A nanobody against an insect single-stranded DNA-binding protein

The surface this nanobody covers is mostly β-strand, edged by a few loops, with hydrophobic side chains lying among basic and polar ones. It belongs to a single-stranded DNA-binding protein from Neoptera, possibly just one domain of it. All structures and outcomes here are predictions, with no measured affinity behind them.

Target: MKVSFLFIGLNHVTLLGRVGGDPQKRGSEDHPVVLFTLATHTNHKYSSGEFIQKTDWHKICVFKPKLRDCVYNYLKKGQRILVNGRISYNEFKDAEERNILTTTIIADNIIFFQ

Starting nanobody: EVQLVESGGGTVQPGGSLRLSCEVSGTTLLIISMGWDRQAPGKQRELVATITLDGSIDYADSVKGRFAISRDKDKNTVYLEMNNLKPEDTAVYYCDVRLIDLGVLEEEHSWGQGTQVTVSS

This is the structural model for those sequences.
């Protein structure tokens, strides 16, 4: 993918982590999407000196046909992968008309590790 | 409950244009595709156009080059620009949305109540 300087911005996310569950296929037969979660870990040192590992769970969507098929057929829970993609924000209103913001990662490329 | 509100239908002469819109509200589910189906009297419902979350677009062969689908993600709204309308485009047009509950990865497929498009001389 070629990055343009036309002031439309850059939206690029790189995540290295472990797959949280086997990928699931959804959507229409002609326009499927493959979904999975990815765990990343970071370490936090609090002012008290306490050391805590924090886990973040990322929702990954794969639409690209070749990548989607590869992920669906071969990716398994616990595998270590690197995901390159873009972040997508989705805003909803719940029954109380509060705005709910969710985030997903639309994958452009995935690198498999052991 | 998800709500789909269609608007923009009506009656036009052959060669005319209309713009349909569909606003999705009342849901916290991820919208993975939005689009339009249509059903003419005595005929089966058919897919007209779809746009997926990643921006991919597909059209029925019968409308390619005449119709254009677009999405405003900030308002969860899909549009269908219909140009060079023909009598065979006369149908009820339904907003067509697929959603995912990201917590359990379950899919929901919803349609609007429909908006009439009539092309007559």

Numbering is sequential along each chain rather than by an antibody scheme. Every replacement is in the nanobody, and each trial is compared with the reference, the best design so far.

The first trial combines Thr28→Ile, Ile31→Trp and Arg98→Gln, and is expected to reduce affinity sharply. In the starting design, CDR1 residues Thr28 and Ile31 rest on target Asp94, Ile100 and Phe92, while CDR3 Arg98 lies against target Gly27 and Ser28. The variant has no reliable pose, so the cause cannot be localized.

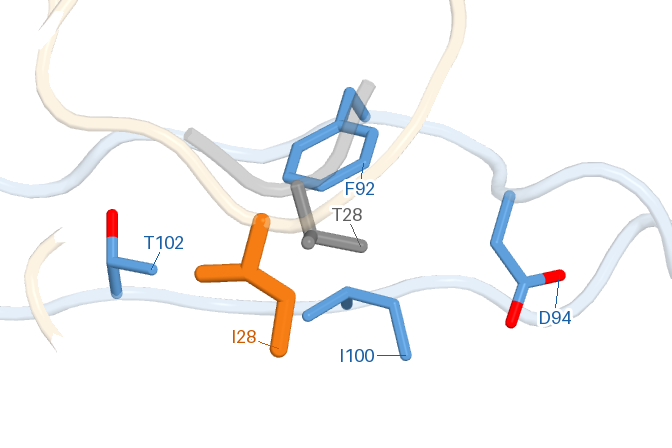
Thr28→Ile near target Phe92, Asp94 and Ile100, with the old side chain gray, the new one orange and target residues blue. These views use one predicted model apiece and draw its polar contacts as dashes; the text follows the consensus of the predictions, so the two can differ.

Arg98→Leu, Ile100→Trp and Glu106→Gln, all in CDR3, also bring a large predicted loss of affinity. Binder Ile100 sits against target Arg26 and Leu35, and Glu106 only grazes that arginine. An indole may be too bulky here, but two charges vanish as well, and no convincing complex emerges.

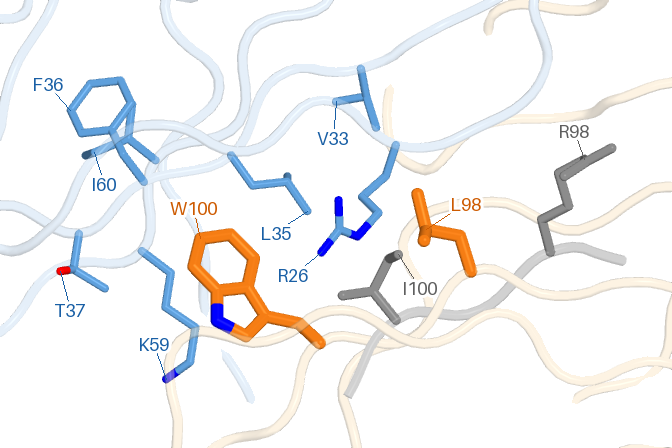
Ile100→Trp and Arg98→Leu near target Arg26, Val33 and Leu35.

With Gly26→Tyr, Thr28→Ile and Leu30→Lys in CDR1, affinity is expected to fall steeply. Binder Gly26 brushes target Lys93, and Leu30 covers target Asn90 and Thr104. Burying a lysine there could be costly, though the uncertain pose leaves this untested.

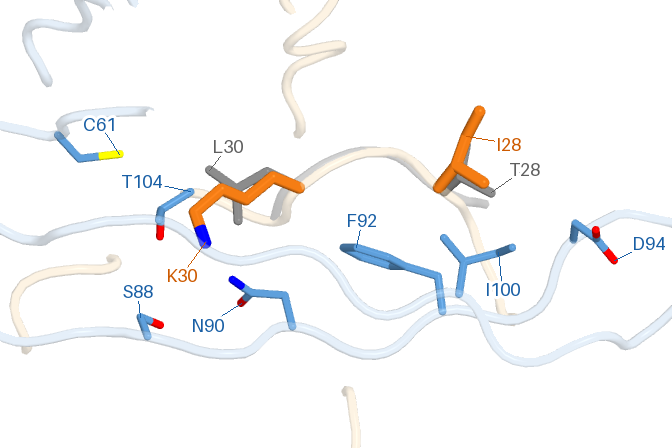
Leu30→Lys and Thr28→Ile laid onto the reference pose, near target Asn90, Asp94 and Thr104.

Pairing Thr28→Asp with Ile100→Val is expected to reduce affinity greatly. One adds charge beside target Asp94, and the other trims a side chain facing target Arg26 and Leu35. The nanobody no longer docks with confidence, and this trial alone cannot separate the two.

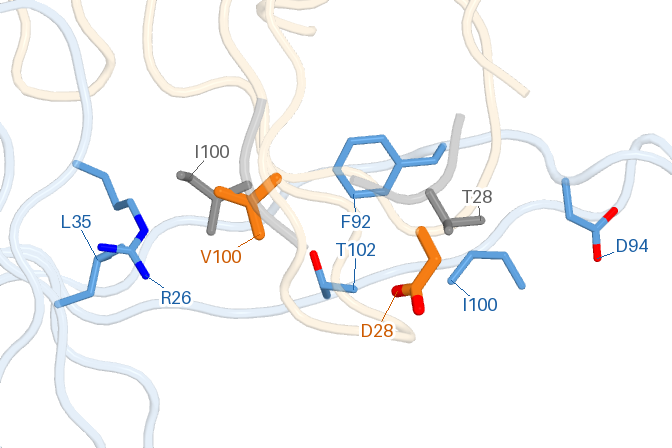
Thr28→Asp and Ile100→Val laid onto the reference pose, near target Asp94, Arg26 and Leu35.

For Thr27→Leu, Leu102→Ile and Leu105→Tyr, the prediction is reduced affinity. Binder Thr27 is marginal, but in CDR3 the backbones of Leu102 and Leu105 hydrogen-bond to target Lys59 and Arg26, respectively. Altered side-chain shapes might disturb these anchors, although there is no dependable pose to check.

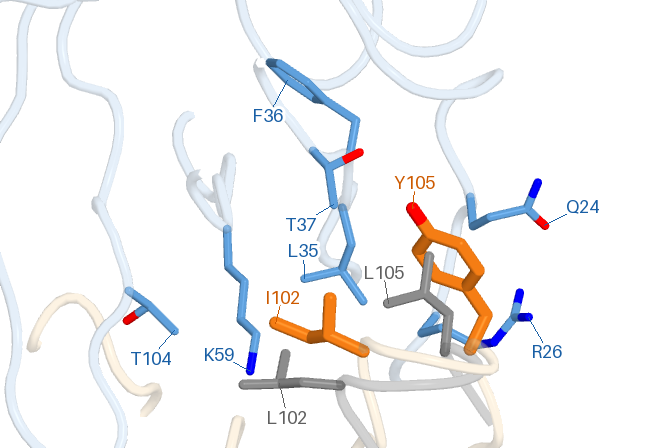
Leu105→Tyr and Leu102→Ile near target Gln24, Arg26, Leu35 and Lys59.

Thr28→Asp by itself is expected to reduce affinity severely. The threonine touches target Asp94 and Ile100, so a carboxylate would plausibly face both a like charge and a hydrophobic neighbor. This replacement alone is enough to leave the pose unresolved.

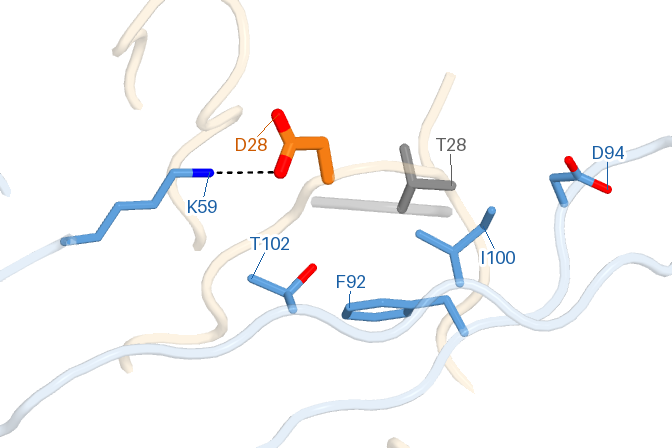
Thr28→Asp near target Asp94 and Ile100.

Ile100→Val alone is expected to enhance affinity. Though one carbon shorter, valine still meets target Arg26 and Leu35. Binder Ile32 now reaches that arginine too, and framework Lys73 gains a hydrogen bond to target Asn90. A smaller side chain may let the nanobody settle closer, consistent with the poor showing of the tryptophan variant. This design becomes the reference.

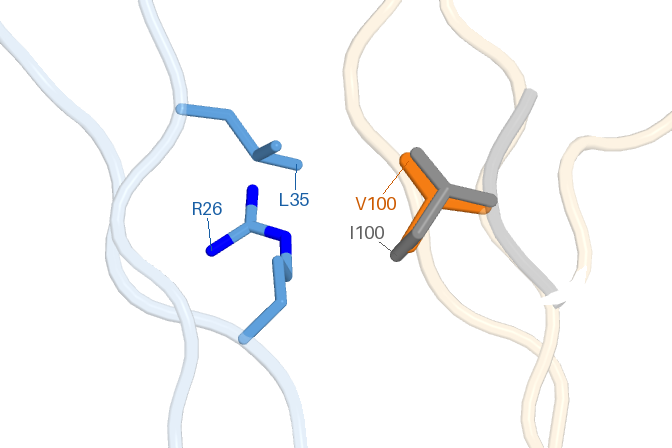
Ile100→Val beside target Arg26 and Leu35.

Ser56→Asp in CDR2 lowers the predicted affinity. The serine has no persistent partner, and the aspartate only skims target His31. Binder Gly26 gains a backbone hydrogen bond with target Lys93, but Lys73 loses its bonds to target Ser88 and Asn90, and Thr28 leaves target Asp94. The local contact does not explain these distant shifts.

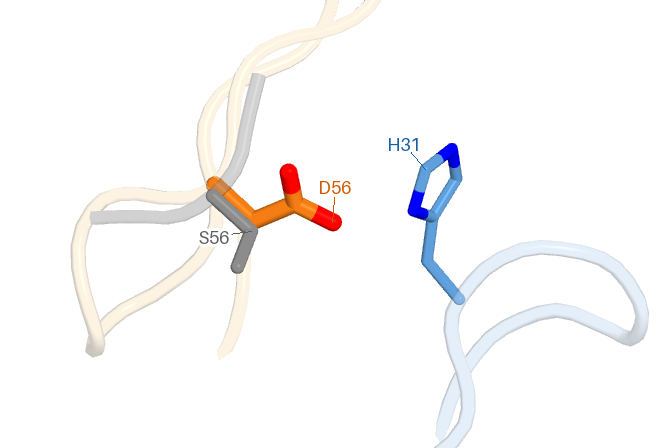
Ser56→Asp near target His31.

Thr52→Trp, also in CDR2, is expected to reduce affinity. The indole keeps the contact with target Phe63, adds target Gly27 and His31, and hydrogen-bonds to the histidine. Despite some gains in CDR3, binder Ile32 loses target Arg26 and Val33, and Thr50 loses target His31. The large ring seems to win its contacts at its neighbors' expense.

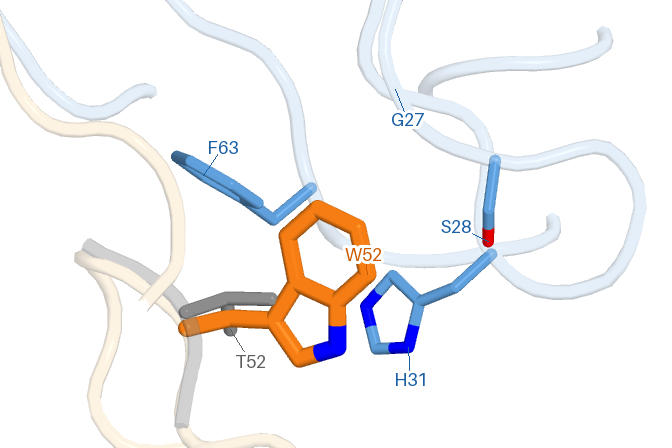
Thr52→Trp among target Gly27, His31 and Phe63.

Together, Gly26→Asp, Ser56→Asp and Leu105→Phe are expected to enhance affinity. Binder Asp26 makes a backbone hydrogen bond with target Lys93 and touches Ala95, while Asp56 remains peripheral. Phe105 preserves the leucine's contacts with target Gln24, Arg26 and Leu35 and extends to Phe36 and Thr37, as suits a flat ring lying across a strand. Since Asp56 was unfavorable alone, the benefit probably comes from one or both of the others. All three enter the reference.

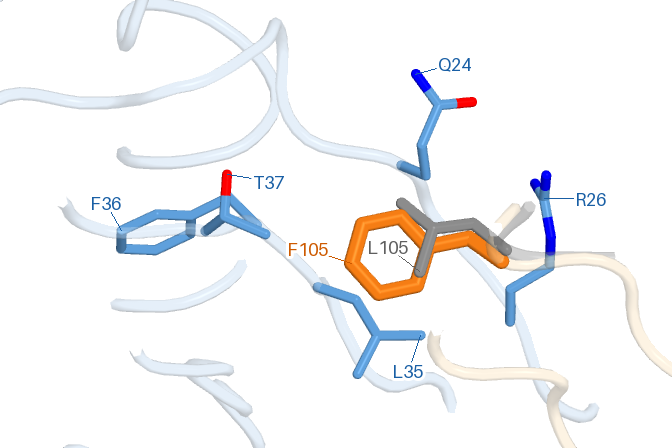
Leu105→Phe against target Gln24, Arg26, Leu35, Phe36 and Thr37.

Weaker binding is predicted for Asp26→Gly, Leu29→Phe and Leu53→Phe. Glycine gives up the bond to target Lys93, and binder Phe29 finds no lasting partner. In CDR2, Phe53 meets the same target Phe63 and Ile106 as the leucine. The added bulk finds nothing new, while binder Leu30 slips off target Thr104.

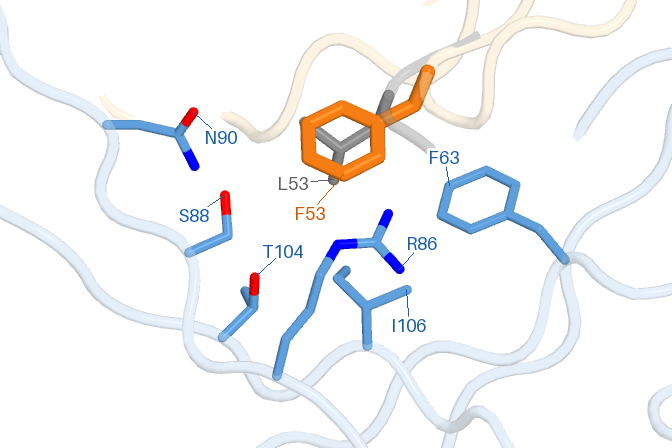
Leu53→Phe near target Phe63 and Ile106.

Leu53→Ile with Glu107→Tyr is expected to reduce affinity substantially. In the reference, CDR3 Glu107 lies against target Arg26 and hydrogen-bonds to the backbone of target Gly27. Tyrosine removes a complementary charge, and isoleucine changes the shape presented to target Phe63 and Ile106. Either could matter, as no trustworthy pose remains.

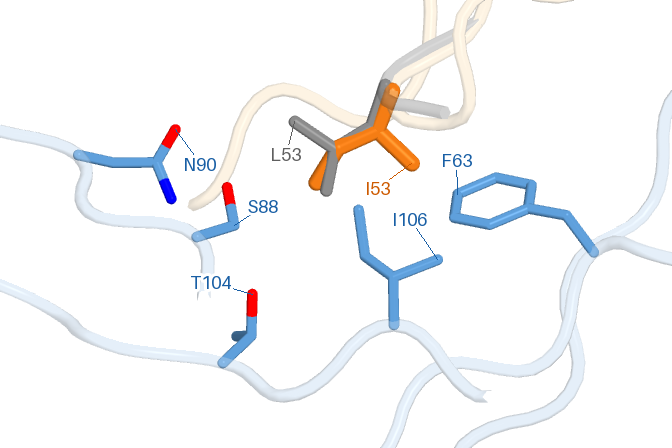
Leu53→Ile laid onto the reference pose, near target Phe63 and Ile106.

Asp54→Ile and Leu102→Asn carry a heavy predicted cost in affinity. CDR2 Asp54 normally contacts target Phe63, and Leu102 spans target Lys59 and Thr104. The pair removes a charge at one site and a hydrophobic surface at the other, and the binding mode becomes uncertain.

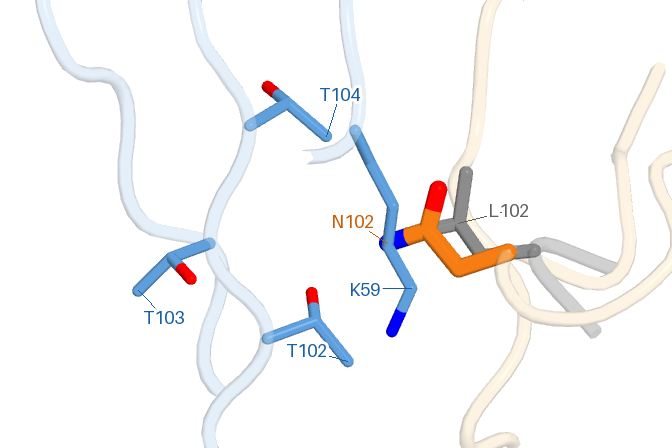
Leu102→Asn near target Lys59 and Thr104.

Ile31→Pro with Glu107→His should, by the prediction, reduce affinity greatly. Proline still touches target Phe92, and histidine still lies on target Arg26 and Gly27, but the hydrogen bond to Gly27 is gone and binder Thr28 leaves target Ile100. Losing the acid is a plausible cause, as in the tyrosine variant, though proline may also distort CDR1.

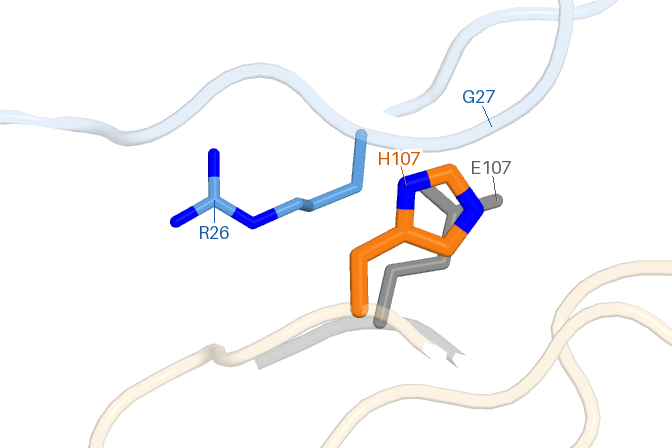
Glu107→His beside target Arg26 and Gly27.

Thr27→Trp, Val100→Phe and Phe105→Tyr are expected to reduce affinity drastically. All three enlarge existing contacts, the first at target Phe92 and the others around target Arg26 and Leu35. No pose is credible, but crowding would fit the apparent preference for a small residue at binder position 100.

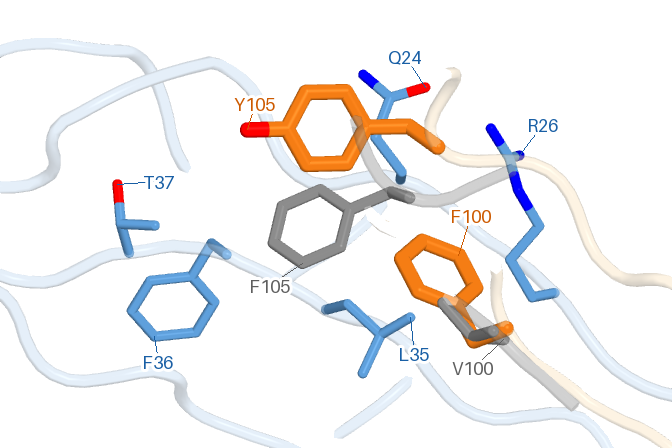
Phe105→Tyr and Val100→Phe laid onto the reference pose, near target Arg26, Leu35 and Thr37.

A large drop in predicted affinity follows Asp26→Gly, Leu30→Phe and Leu53→Ile. Binder Phe30 adds target Asn90 to its contact with Thr104, but Ile53 loses target Ile106, Gly26 loses the bond to target Lys93, and Leu102 leaves target Thr104. These losses apparently outweigh what the ring adds.

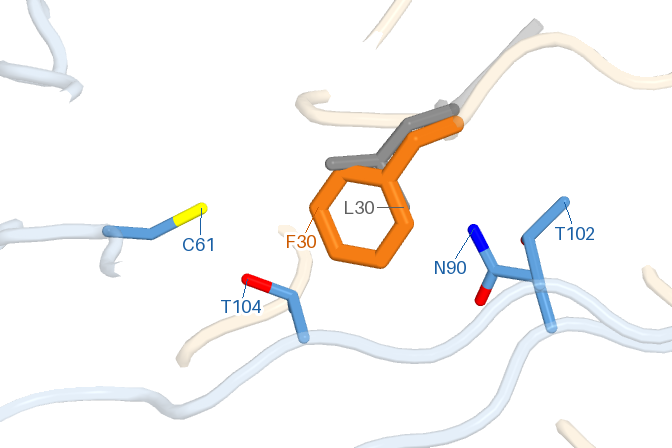
Leu30→Phe near target Asn90 and Thr104.

Thr28→Ser with Asp56→Ser is expected to enhance affinity. Binder residue 28 moves from target Ile100 to Phe92, which Thr27 and Ile31 relinquish. Binder Asp26 also reaches that ring and now hydrogen-bonds to the backbone of target Lys93 through its side chain. Ser56 has no steady partner. The gain may reflect a repacked CDR1, removal of an aspartate that was unfavorable alone, or both. Both serines are kept in the reference.

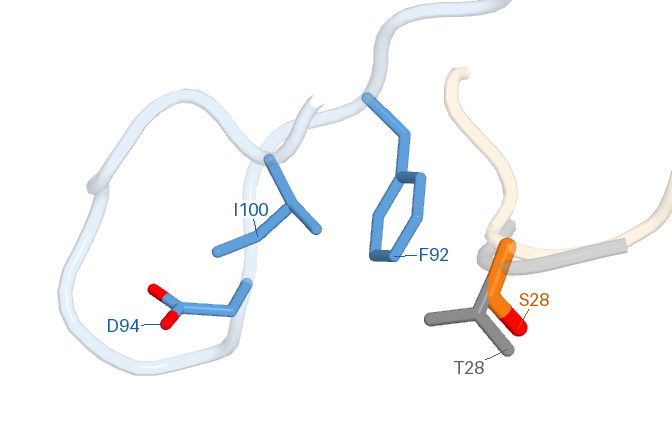
Thr28→Ser near target Phe92, Asp94 and Ile100.

Asp54→Ser alone is expected to reduce affinity sharply. The aspartate rests on target Phe63 and uses its backbone to hydrogen-bond to target Arg86. Serine could in principle keep that bond, yet no reliable pose survives. The carboxylate, also absent from the isoleucine variant, may attract the arginine or help shape CDR2.

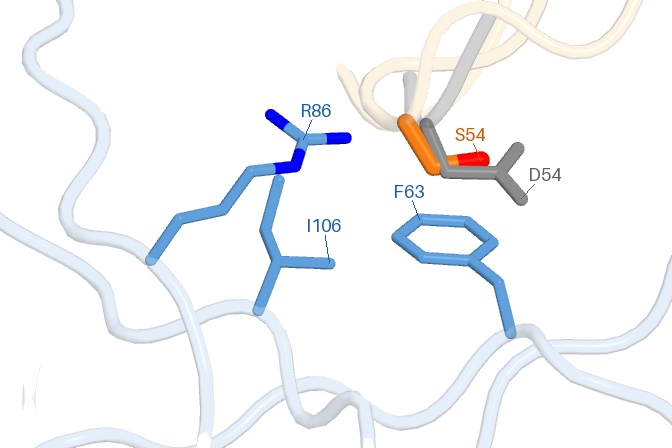
Asp54→Ser near target Phe63, Arg86 and Ile106.

The best design carries Gly26→Asp, Thr28→Ser, Ile100→Val and Leu105→Phe. Its interface is confidently modelled, and its predicted affinity is far better than that of the start.

Final nanobody: EVQLVESGGGTVQPGGSLRLSCEVSDTSLLIISMGWDRQAPGKQRELVATITLDGSIDYADSVKGRFAISRDKDKNTVYLEMNNLKPEDTAVYYCDVRLVDLGVFEEEHSWGQGTQVTVSS

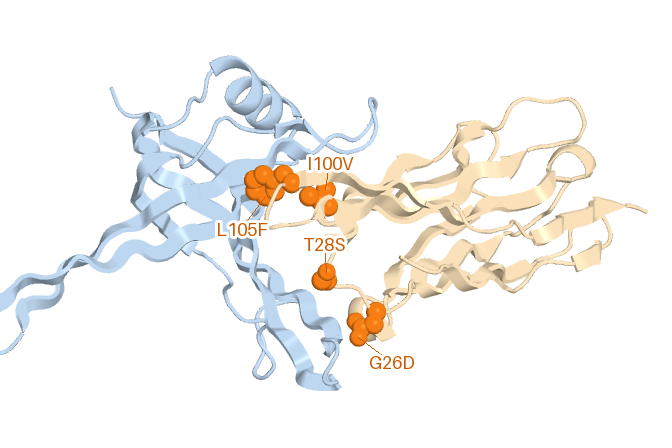
The final complex, with the target pale blue, the nanobody pale orange and side chains that differ from the start as orange spheres.

Around target Arg26 and Leu35, the predictions favor a compact valine at binder position 100, a phenylalanine at 105 reaching toward target Thr37, and a glutamate at 107 beside the arginine. Binder Leu102 extends this CDR3 contact to target Lys59 and Thr104. At target Phe63, Arg86 and Ile106, they favor a modest Thr52, an aliphatic Leu53 and an acidic Asp54 in CDR2. Near target Phe92 and Lys93, they favor a hydrogen-bonding Asp26 and a small, neutral residue at 28 in CDR1.

The clearest things to avoid, each tested alone, are aspartate at binder position 28 or 56, tryptophan at 52 and serine at 54. Aromatics at 100, tyrosine at 105 and loss of the acid at 107 also look unfavorable, though they appear only alongside other replacements.